Side-chain changes in a minibinder against a COQ10 START domain protein

The target was the Coenzyme Q-binding protein COQ10 START domain-containing protein from Gammaproteobacteria.

Target sequence: MPVQQTSRLLPYRSDQLFQLVLDIEHYPEFVPGYRRARIVRRGDDALDVEQTVGFGPATFTFHSTAEFQAPARIFIRATDGPFRRLDVEWRFVEEAGGCRVSAETHYQLHGLLAPVLAGWLDFLVPRLLDAFAARAAKLYAAEA

Starting binder sequence: PPELSREELRQFFRFLQFALSIAEALGYSPEEKAELKRRLASYHPDLAELIALIDDAKERAGDEESESEAEALFDARYPD

Computed backbone of the complex, before any changes:
């Protein structure tokens, strides 16, 4: 089962970056490929999310649960769409100079597309934090 | 390499359209996009042809209608 890990030190507080990552309904505004995201159930420390990713007729809808311990961690799980299993752990650790945001992804893919999708995900994952960093700059740099 | 059915080719085609569109939206350089296309094409000989159809559709229709043009080119190349 592939494991991808990425991290970035960003000059913001952990609560700011935690809120950015948890604000899933706004991902279509800045995460490339997100077409729609809707929180379909809210719990005390969990969200159930329905999301559609893709371009034109090439779209995939899947459901995930985000469980969280504010402001330090978000755990995301999915078992539908292209994923036999998807587990993502986000961590937010305050360090000198800001907050280290990290994401660790474990996935199992099924079906014909699995090896191609895996190769594409390996190519994509290092760039996804760029989208979040750019959004953080738009949201939070004016507050400095 | 294993022969792909029309339904399997369409699944790859739609995934390739998605994958390349994401790379474009993330601002990958022309060199990075070319490398991605080479890696995706390496999994099966038919994938290079599917990528060529996607590129042809984009050249013909531009960004606004390239996805529906791509589906039309696929249907013409791989008829029922």
């Amino acid at each position: 089962m592939p494991v991808q890990q990425t991290s970035r030190l960003l000059p913001y507080r952990s609560d700011q970056l935690f809120q950015l990552v948890l604000d899933i309904e706004h991902y279509p505004e800045f995460v490339p490929g997100y077409r729609r995201a809707r929180i379909v159930r809210r719990g005390d420390d969990a969200l159930d999310v329905e999301q559609t990713v893709g371009f034109g007729p090439a779209t995939f809808t899947f459901h995930s649960t985000a469980e969280f311990q504010a402001p330090a961690r978000i755990f995301i799980r999915a078992t539908d769409g292209p994923f036999r299993r998807l587990d993502v752990e986000w961590r937010f650790v305050e360090e000198a100079g800001g907050c280290r945001v990290s994401a660790e992804t474990h996935y199992q893919l099924h079906g014909l597309l699995a090896p191609v999708l895996a190769g594409w995900l390996d190519f994509l994952v290092p760039r996804l934090l760029d989208a979040f960093a750019a959004r953080a700059a738009k949201l939070y740099a004016a507050e400095a | 390499p294993p022969e792909l059915s029309r339904e399997e080719l369409r699944q790859f085609f739609r995934f390739l359209q998605f994958a390349l569109s994401i790379a474009e939206a993330l601002g990958y350089s022309p060199e990075e996009k070319a490398e991605l296309k080479r890696r995706l094409a390496s999994y099966h000989p038919d994938l290079a042809e599917l990528i060529a159809l996607i590129d042809d559709a984009k050249e013909r229709a531009g960004d606004e209608e390239s996805e529906s043009e791509a589906e039309a080119l696929f249907d013409a190349r791989y008829p029922d």

Every structure and every effect on binding described here was predicted by computation, and none was measured.

The first variant changed the binder by Q11Y, A19P and L36F, and it scored below the starting design. No reliable complex was modelled. Binder A19 in helix 1 had rested against target W120, and L36 in helix 2 against target W120 and F123, while Q11 made little contact. Proline disrupts helices, making A19P a plausible cause, but the changes were not separated.

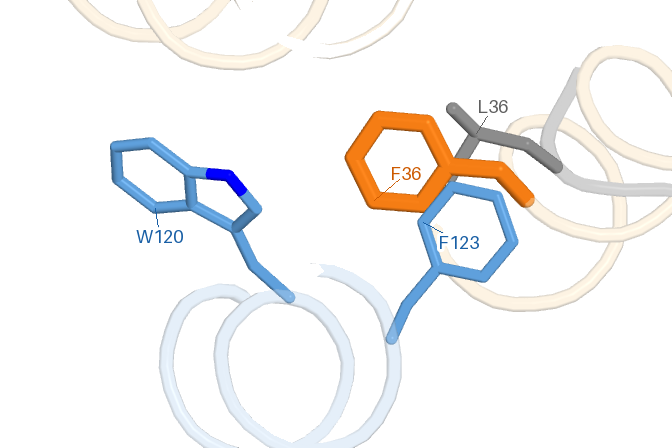
Binder L36F beside target W120 and F123, with the old side chain gray, the new one orange and target residues blue, as in every close-up. Throughout, dashed lines are the polar contacts of just the one model drawn; the text follows the consensus of the predictions, so the two can differ.

E32D, in helix 2, also came out behind the starting design in the prediction. The glutamate had formed a salt bridge with target R127. Aspartate keeps the charge on a shorter side chain, which may have suited this particular geometry less well, though there was no dependable pose in which to check.

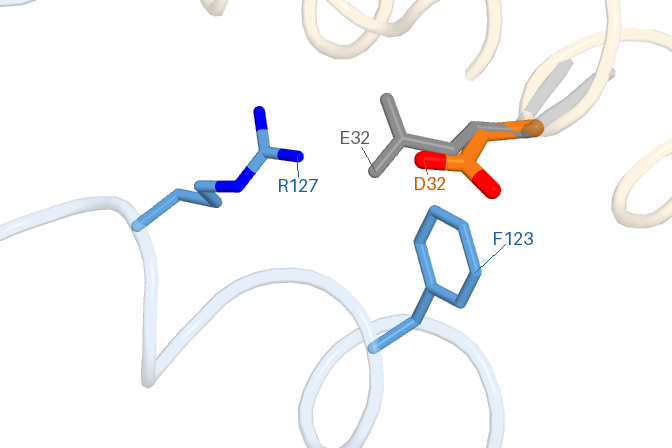
E32D near target F123 and R127, with the variant laid onto the earlier pose.

Q11L and F18G, both in helix 1, together improved predicted binding. Leucine packed against target L113, which glutamine had only grazed, a sensible pairing of nonpolar side chains. Glycine gave up the ring's contacts with target V53, G54, F60 and W120 and merely brushed target F55 and G56. Meanwhile binder R14 reached target P57, and binder F15 reached target F55. Removing bulk may have let the helix settle differently, although neither change can be credited alone. This variant became the incumbent, the design to beat.

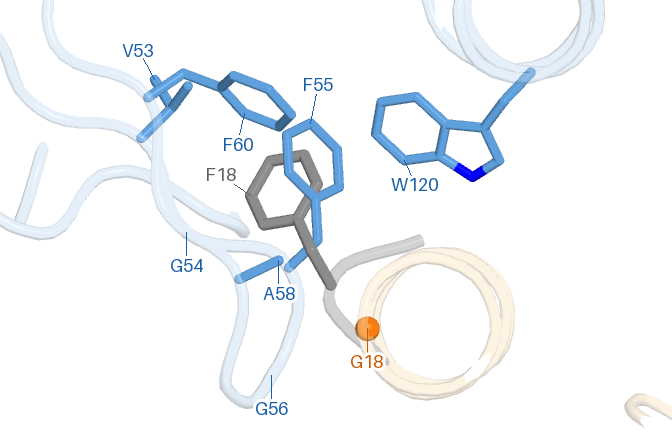
F18G among target V53, G54, F55, G56, A58, F60 and W120.

R39Y, in helix 2, was predicted to destabilize the complex relative to the incumbent. The arginine had lain against target F123 and formed a salt bridge with target D122. Tyrosine packed on target G119 and F123 and hydrogen-bonded to D122. A neutral hydroxyl may have been a poor substitute for a positive charge beside that aspartate.

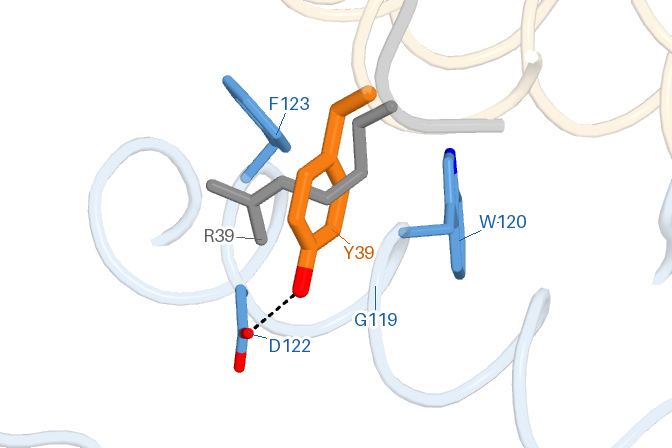
R39Y with target G119, W120, D122 and F123.

With R14W, Y28Q and L40M, predicted binding was essentially unchanged, and the incumbent stayed. Tryptophan lay on target P57 as arginine had. In the loop after helix 1, glutamine still touched target F123 but lost tyrosine's packing on target R127 and its hydrogen bonds to the target backbone. Methionine in helix 2 only skimmed target V116, where leucine had engaged both V116 and W120. Either these contacts mattered little or the effects offset one another.

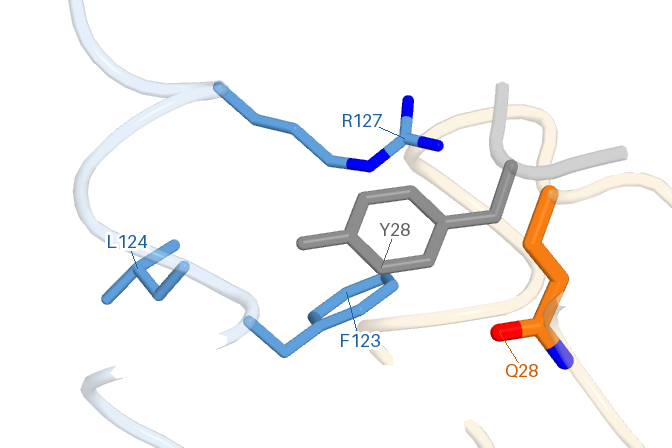
Y28Q beside target F123, L124 and R127.

F15A, in helix 1, scored far above the incumbent and replaced it. Phenylalanine had contacted target F55, L113, V116, L117 and W120, whereas alanine only lightly touched target F55, P57, A58 and V116. Its neighbors rearranged, with binder F12 moving from target V116 to P115, binder L16 meeting V116, and binder A19 meeting target F55. The ring had perhaps kept the helix from seating well. A side chain can touch many residues and still be a liability.

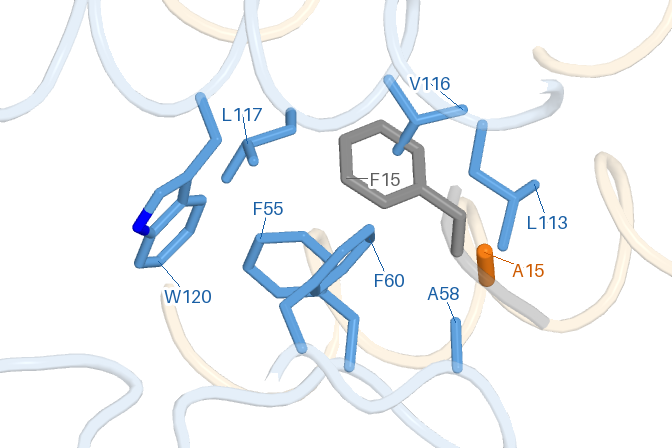
F15A among target F55, A58, F60, L113, V116, L117 and W120.

R14W, made alone on this new incumbent, greatly reduced predicted binding. Arginine had packed against target P57, and the tryptophan variant could not be placed with confidence. The same change had been tolerated alongside Y28Q and L40M while F15 was present, so its effect apparently depended on the surrounding sequence.

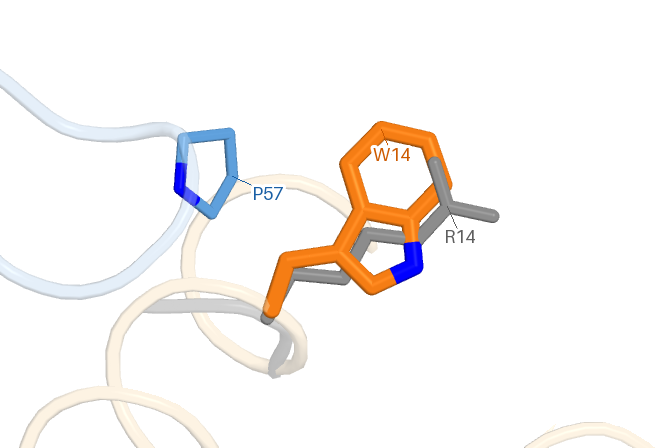
R14W near target P57, with the variant laid onto the earlier pose.

The pair R14V and A15L made a much poorer predicted binder, with no trustworthy pose. Valine shortened the side chain that had rested on target P57, and it favors helices less than arginine does. Leucine added bulk where alanine had sat near target F55, P57, A58 and V116. Either could have been responsible.

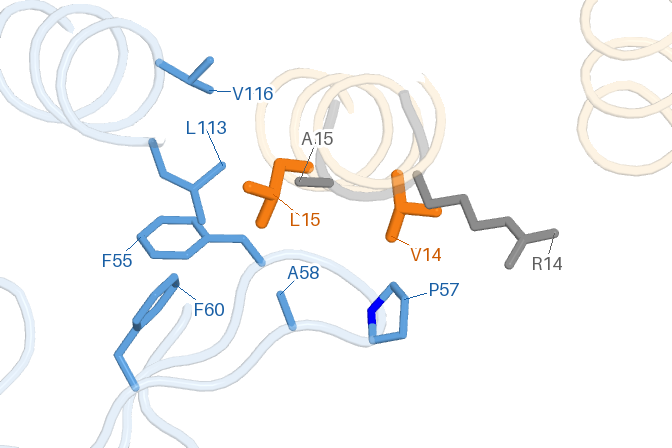
R14V and A15L with target F55, P57, A58, F60, L113 and V116.

Y28D with L36G came out far behind in the prediction, and its placement was uncertain. Binder Y28 had packed on target F123, and binder L36 on target W120 and F123. Aspartate and glycine offer little nonpolar surface to those rings, and glycine may also have loosened helix 2. Their separate costs remained unknown.

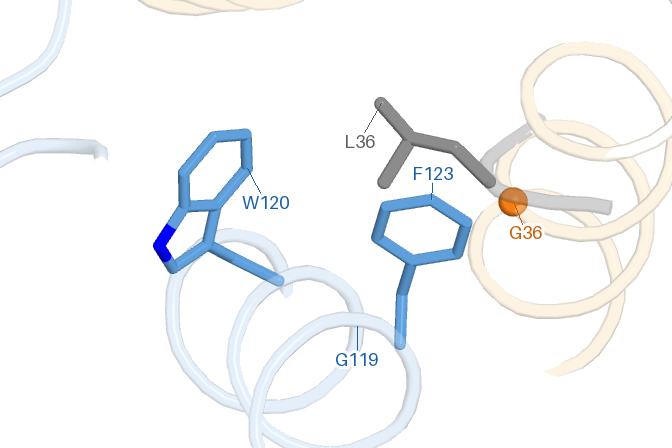
L36G near target G119, W120 and F123, with the variant laid onto the earlier pose.

E8K, early in helix 1, scored well below the incumbent. Lysine packed on target L112 just as glutamate had, so the local contact did not explain the result. Farther away, binder F12 shifted from target P115 to V116 and binder A19 lost target W120. Reversing the charge may have altered how the whole binder sat.

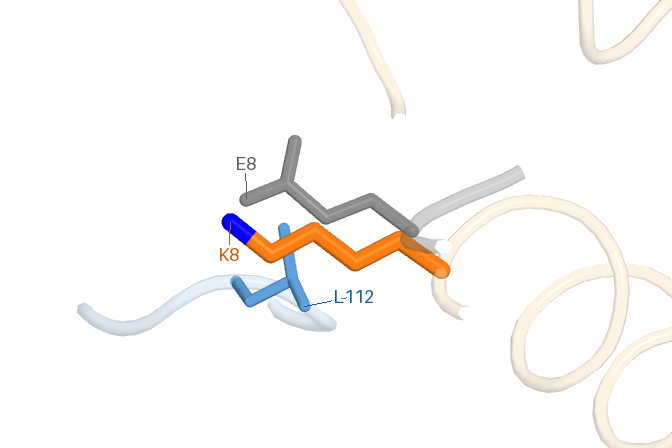
E8K beside target L112.

P1M, at the binder's N-terminus, was predicted to destabilize the complex markedly. Proline had made no consistent contact, and methionine just reached target P115. Binder A19 lost target F55 and W120, while binder Y28 gained a hydrogen bond to the backbone of target F123. The pose evidently shifted, but nothing at position 1 accounted for so large an effect.

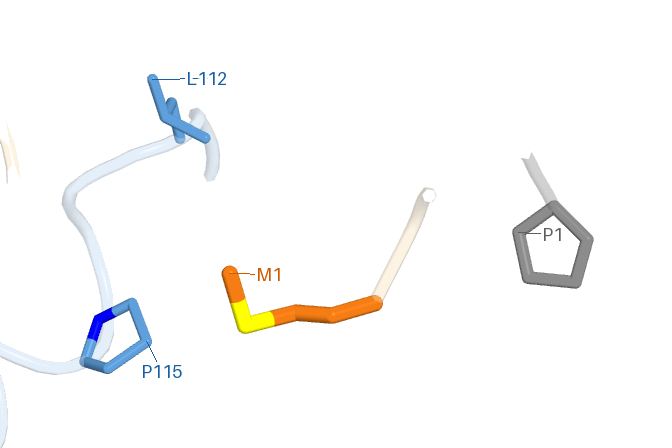
P1M near target L112 and P115, with the old binder laid onto the new pose.

Y43K and H44N, in the loop after helix 2, reduced predicted binding sharply. Tyrosine had spread across target P115, A118, G119 and D122 and hydrogen-bonded to D122. Lysine hardly engaged these residues, despite having a charge complementary to the aspartate, and asparagine lost histidine's faint contact with P115. A flat ring probably suited this shallow stretch of helix better than a flexible chain, though Y43K was not tested alone.

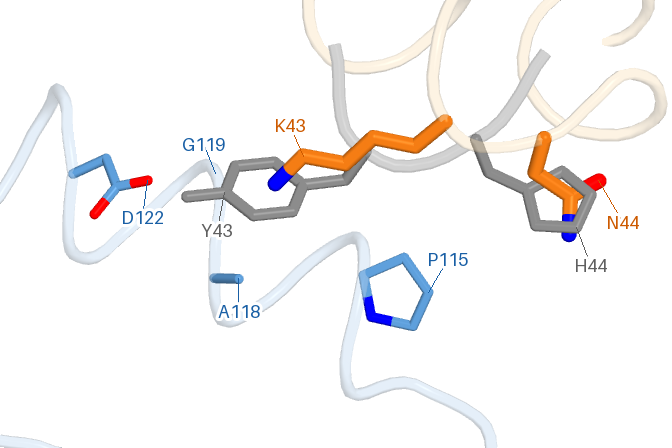
Y43K and H44N beside target P115, A118, G119 and D122.

L16M, in helix 1, gave a far poorer predicted binder. Leucine had packed against target V116, and the variant had no convincing pose. Methionine is similarly nonpolar but unbranched and more flexible. Shape may have mattered here, although the old contact alone did not explain the size of the loss.

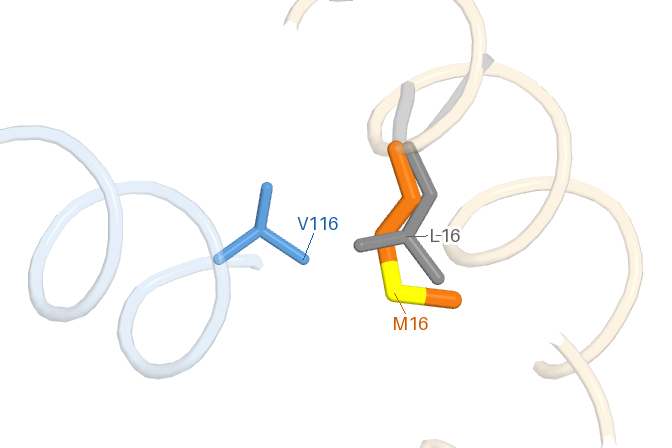
L16M beside target V116.

A15R fell far behind the incumbent in the prediction, and no reliable arrangement emerged. It introduced a long, charged side chain where alanine had faced nonpolar target F55, P57, A58 and V116. Crowding and the cost of burying a charge were both plausible causes, consistent with the earlier gain from shrinking this position.

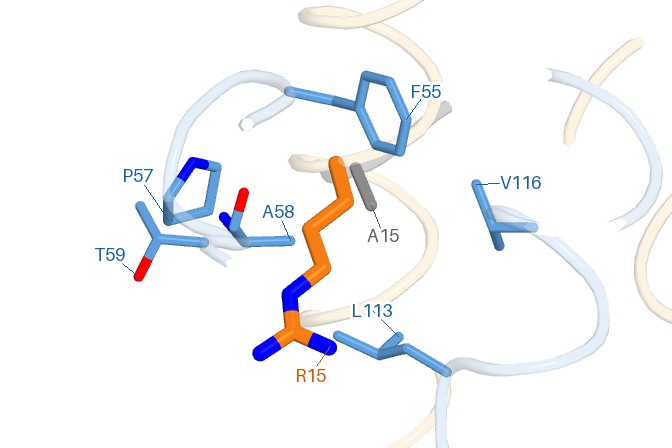
A15R among target F55, P57, A58, T59, L113 and V116, with the variant laid onto the earlier pose.

A15L, I22V and R39E together scored far below the incumbent, leaving the pose unresolved. Leucine again enlarged position 15. Valine trimmed the helix 1 side chain that had packed on target F55 and W120, and glutamate put a negative charge where arginine had lain against target D122. Each was chemically questionable, and none could be singled out.

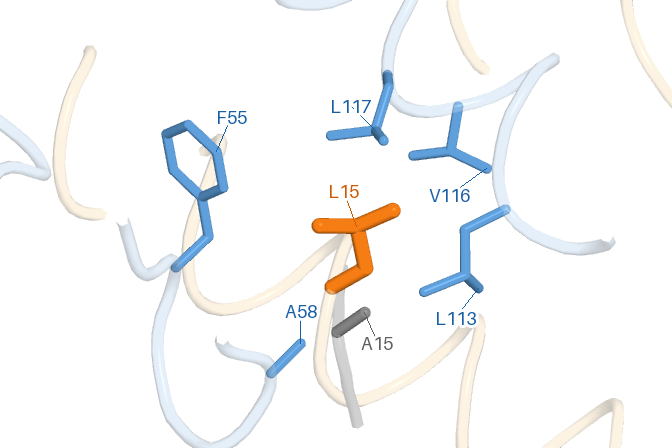
A15L with target F55, A58, L113, V116 and L117.

G18A, E32D and H44V came out ahead in the prediction, and all were carried into a new incumbent. Alanine packed on target F55, which glycine had only brushed, and it also favors a helix more. Valine settled against target P115, where histidine had made marginal contact. Aspartate kept the contact with target F123 and formed a salt bridge with target R127, which glutamate no longer made in the preceding incumbent. E32D alone had scored below the starting design, so either the altered pose suited it or the accompanying changes outweighed its cost.

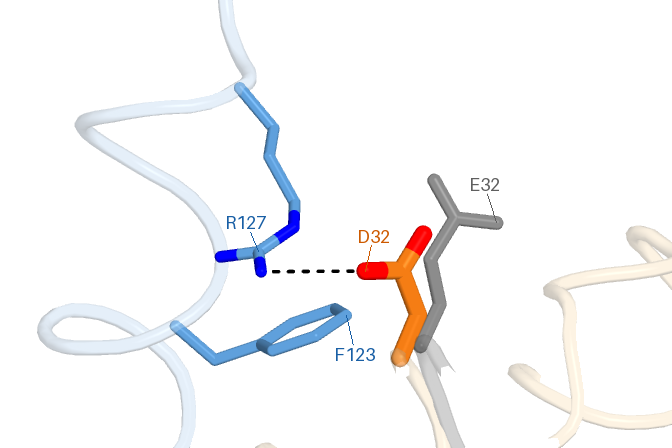
E32D beside target F123 and R127.

With L11Q, A18I and Y28Q, predicted binding was strongly reduced, and the model offered no credible pose. Binder L11 had packed on target P57 and L113, binder A18 on target F55, and binder Y28 on target F123. The glutamines made two of these sites more polar, while isoleucine added branched bulk beside F55. Y28Q had been tolerated in an earlier combination, but the blame here could not be apportioned.

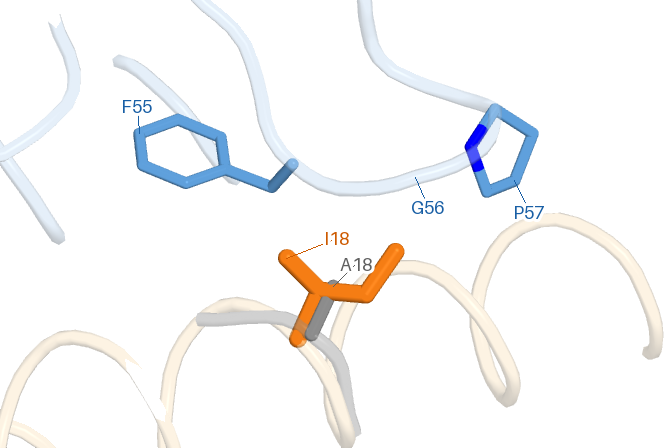
A18I near target F55, G56 and P57, with the variant laid onto the earlier pose.

R39K left predicted binding about the same, and the incumbent was retained. Lysine packed on target G119, D122 and F123 just as arginine did. Together with the poorer showing of tyrosine, this suggested that a long, positively charged side chain suited the position and that either basic residue could supply it.

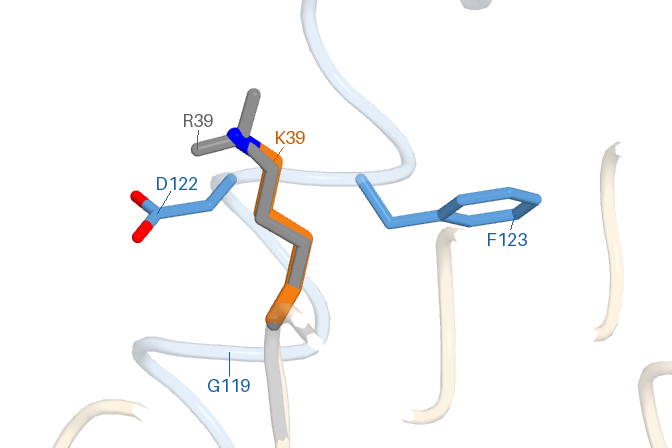
R39K with target G119, D122 and F123.

The best design overall therefore differed from the start by Q11L, F15A, F18A, E32D and H44V. It scored far above the starting design and had a confidently modelled interface.

Final binder sequence: PPELSREELRLFFRALQAALSIAEALGYSPEDKAELKRRLASYVPDLAELIALIDDAKERAGDEESESEAEALFDARYPD

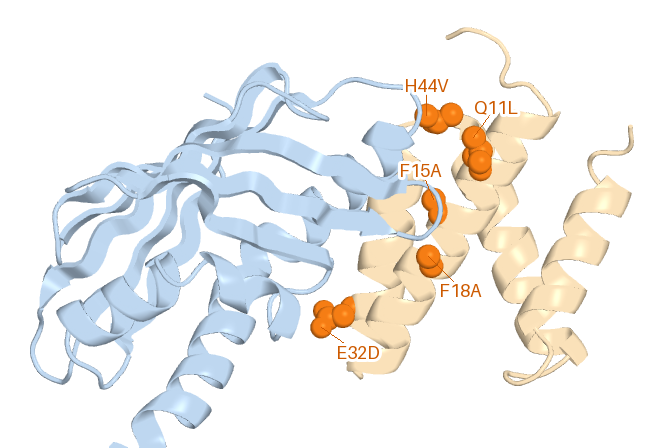
The whole final complex, with the target pale blue, the binder pale orange and side chains that differ from the start as orange spheres.

For this target, the predictions favored a mostly nonpolar helix 1 with small residues in the middle of its binding face. Alanines at binder positions 15, 18 and 19 lay against the surface formed by target F55, P57, V116 and W120, and the clearest single gain came from alanine at 15. Larger side chains flanked them, with binder L11 and F12 around target L113, binder R14 on target P57, and binder I22 on target F55 and W120.

Along the target helix from P115 to R127, the favored design presented aromatic or aliphatic side chains at binder Y28, L36, L40, Y43 and V44, with Y43 also hydrogen-bonding to target D122. Charges were matched to their neighbors, with arginine or lysine at binder position 39 near target D122 and an acidic residue at 32 near target R127. Many of these preferences rested on combined changes or modelled contacts rather than isolated tests.

The predictions argued against bulk at binder position 15 and, less directly, at 18, against losing the positive charge at 39, and against stripping nonpolar surface from 36 or 43. They also favored leaving binder P1, E8, R14 and L16 alone, since single changes there carried large predicted costs that the local contacts did not explain.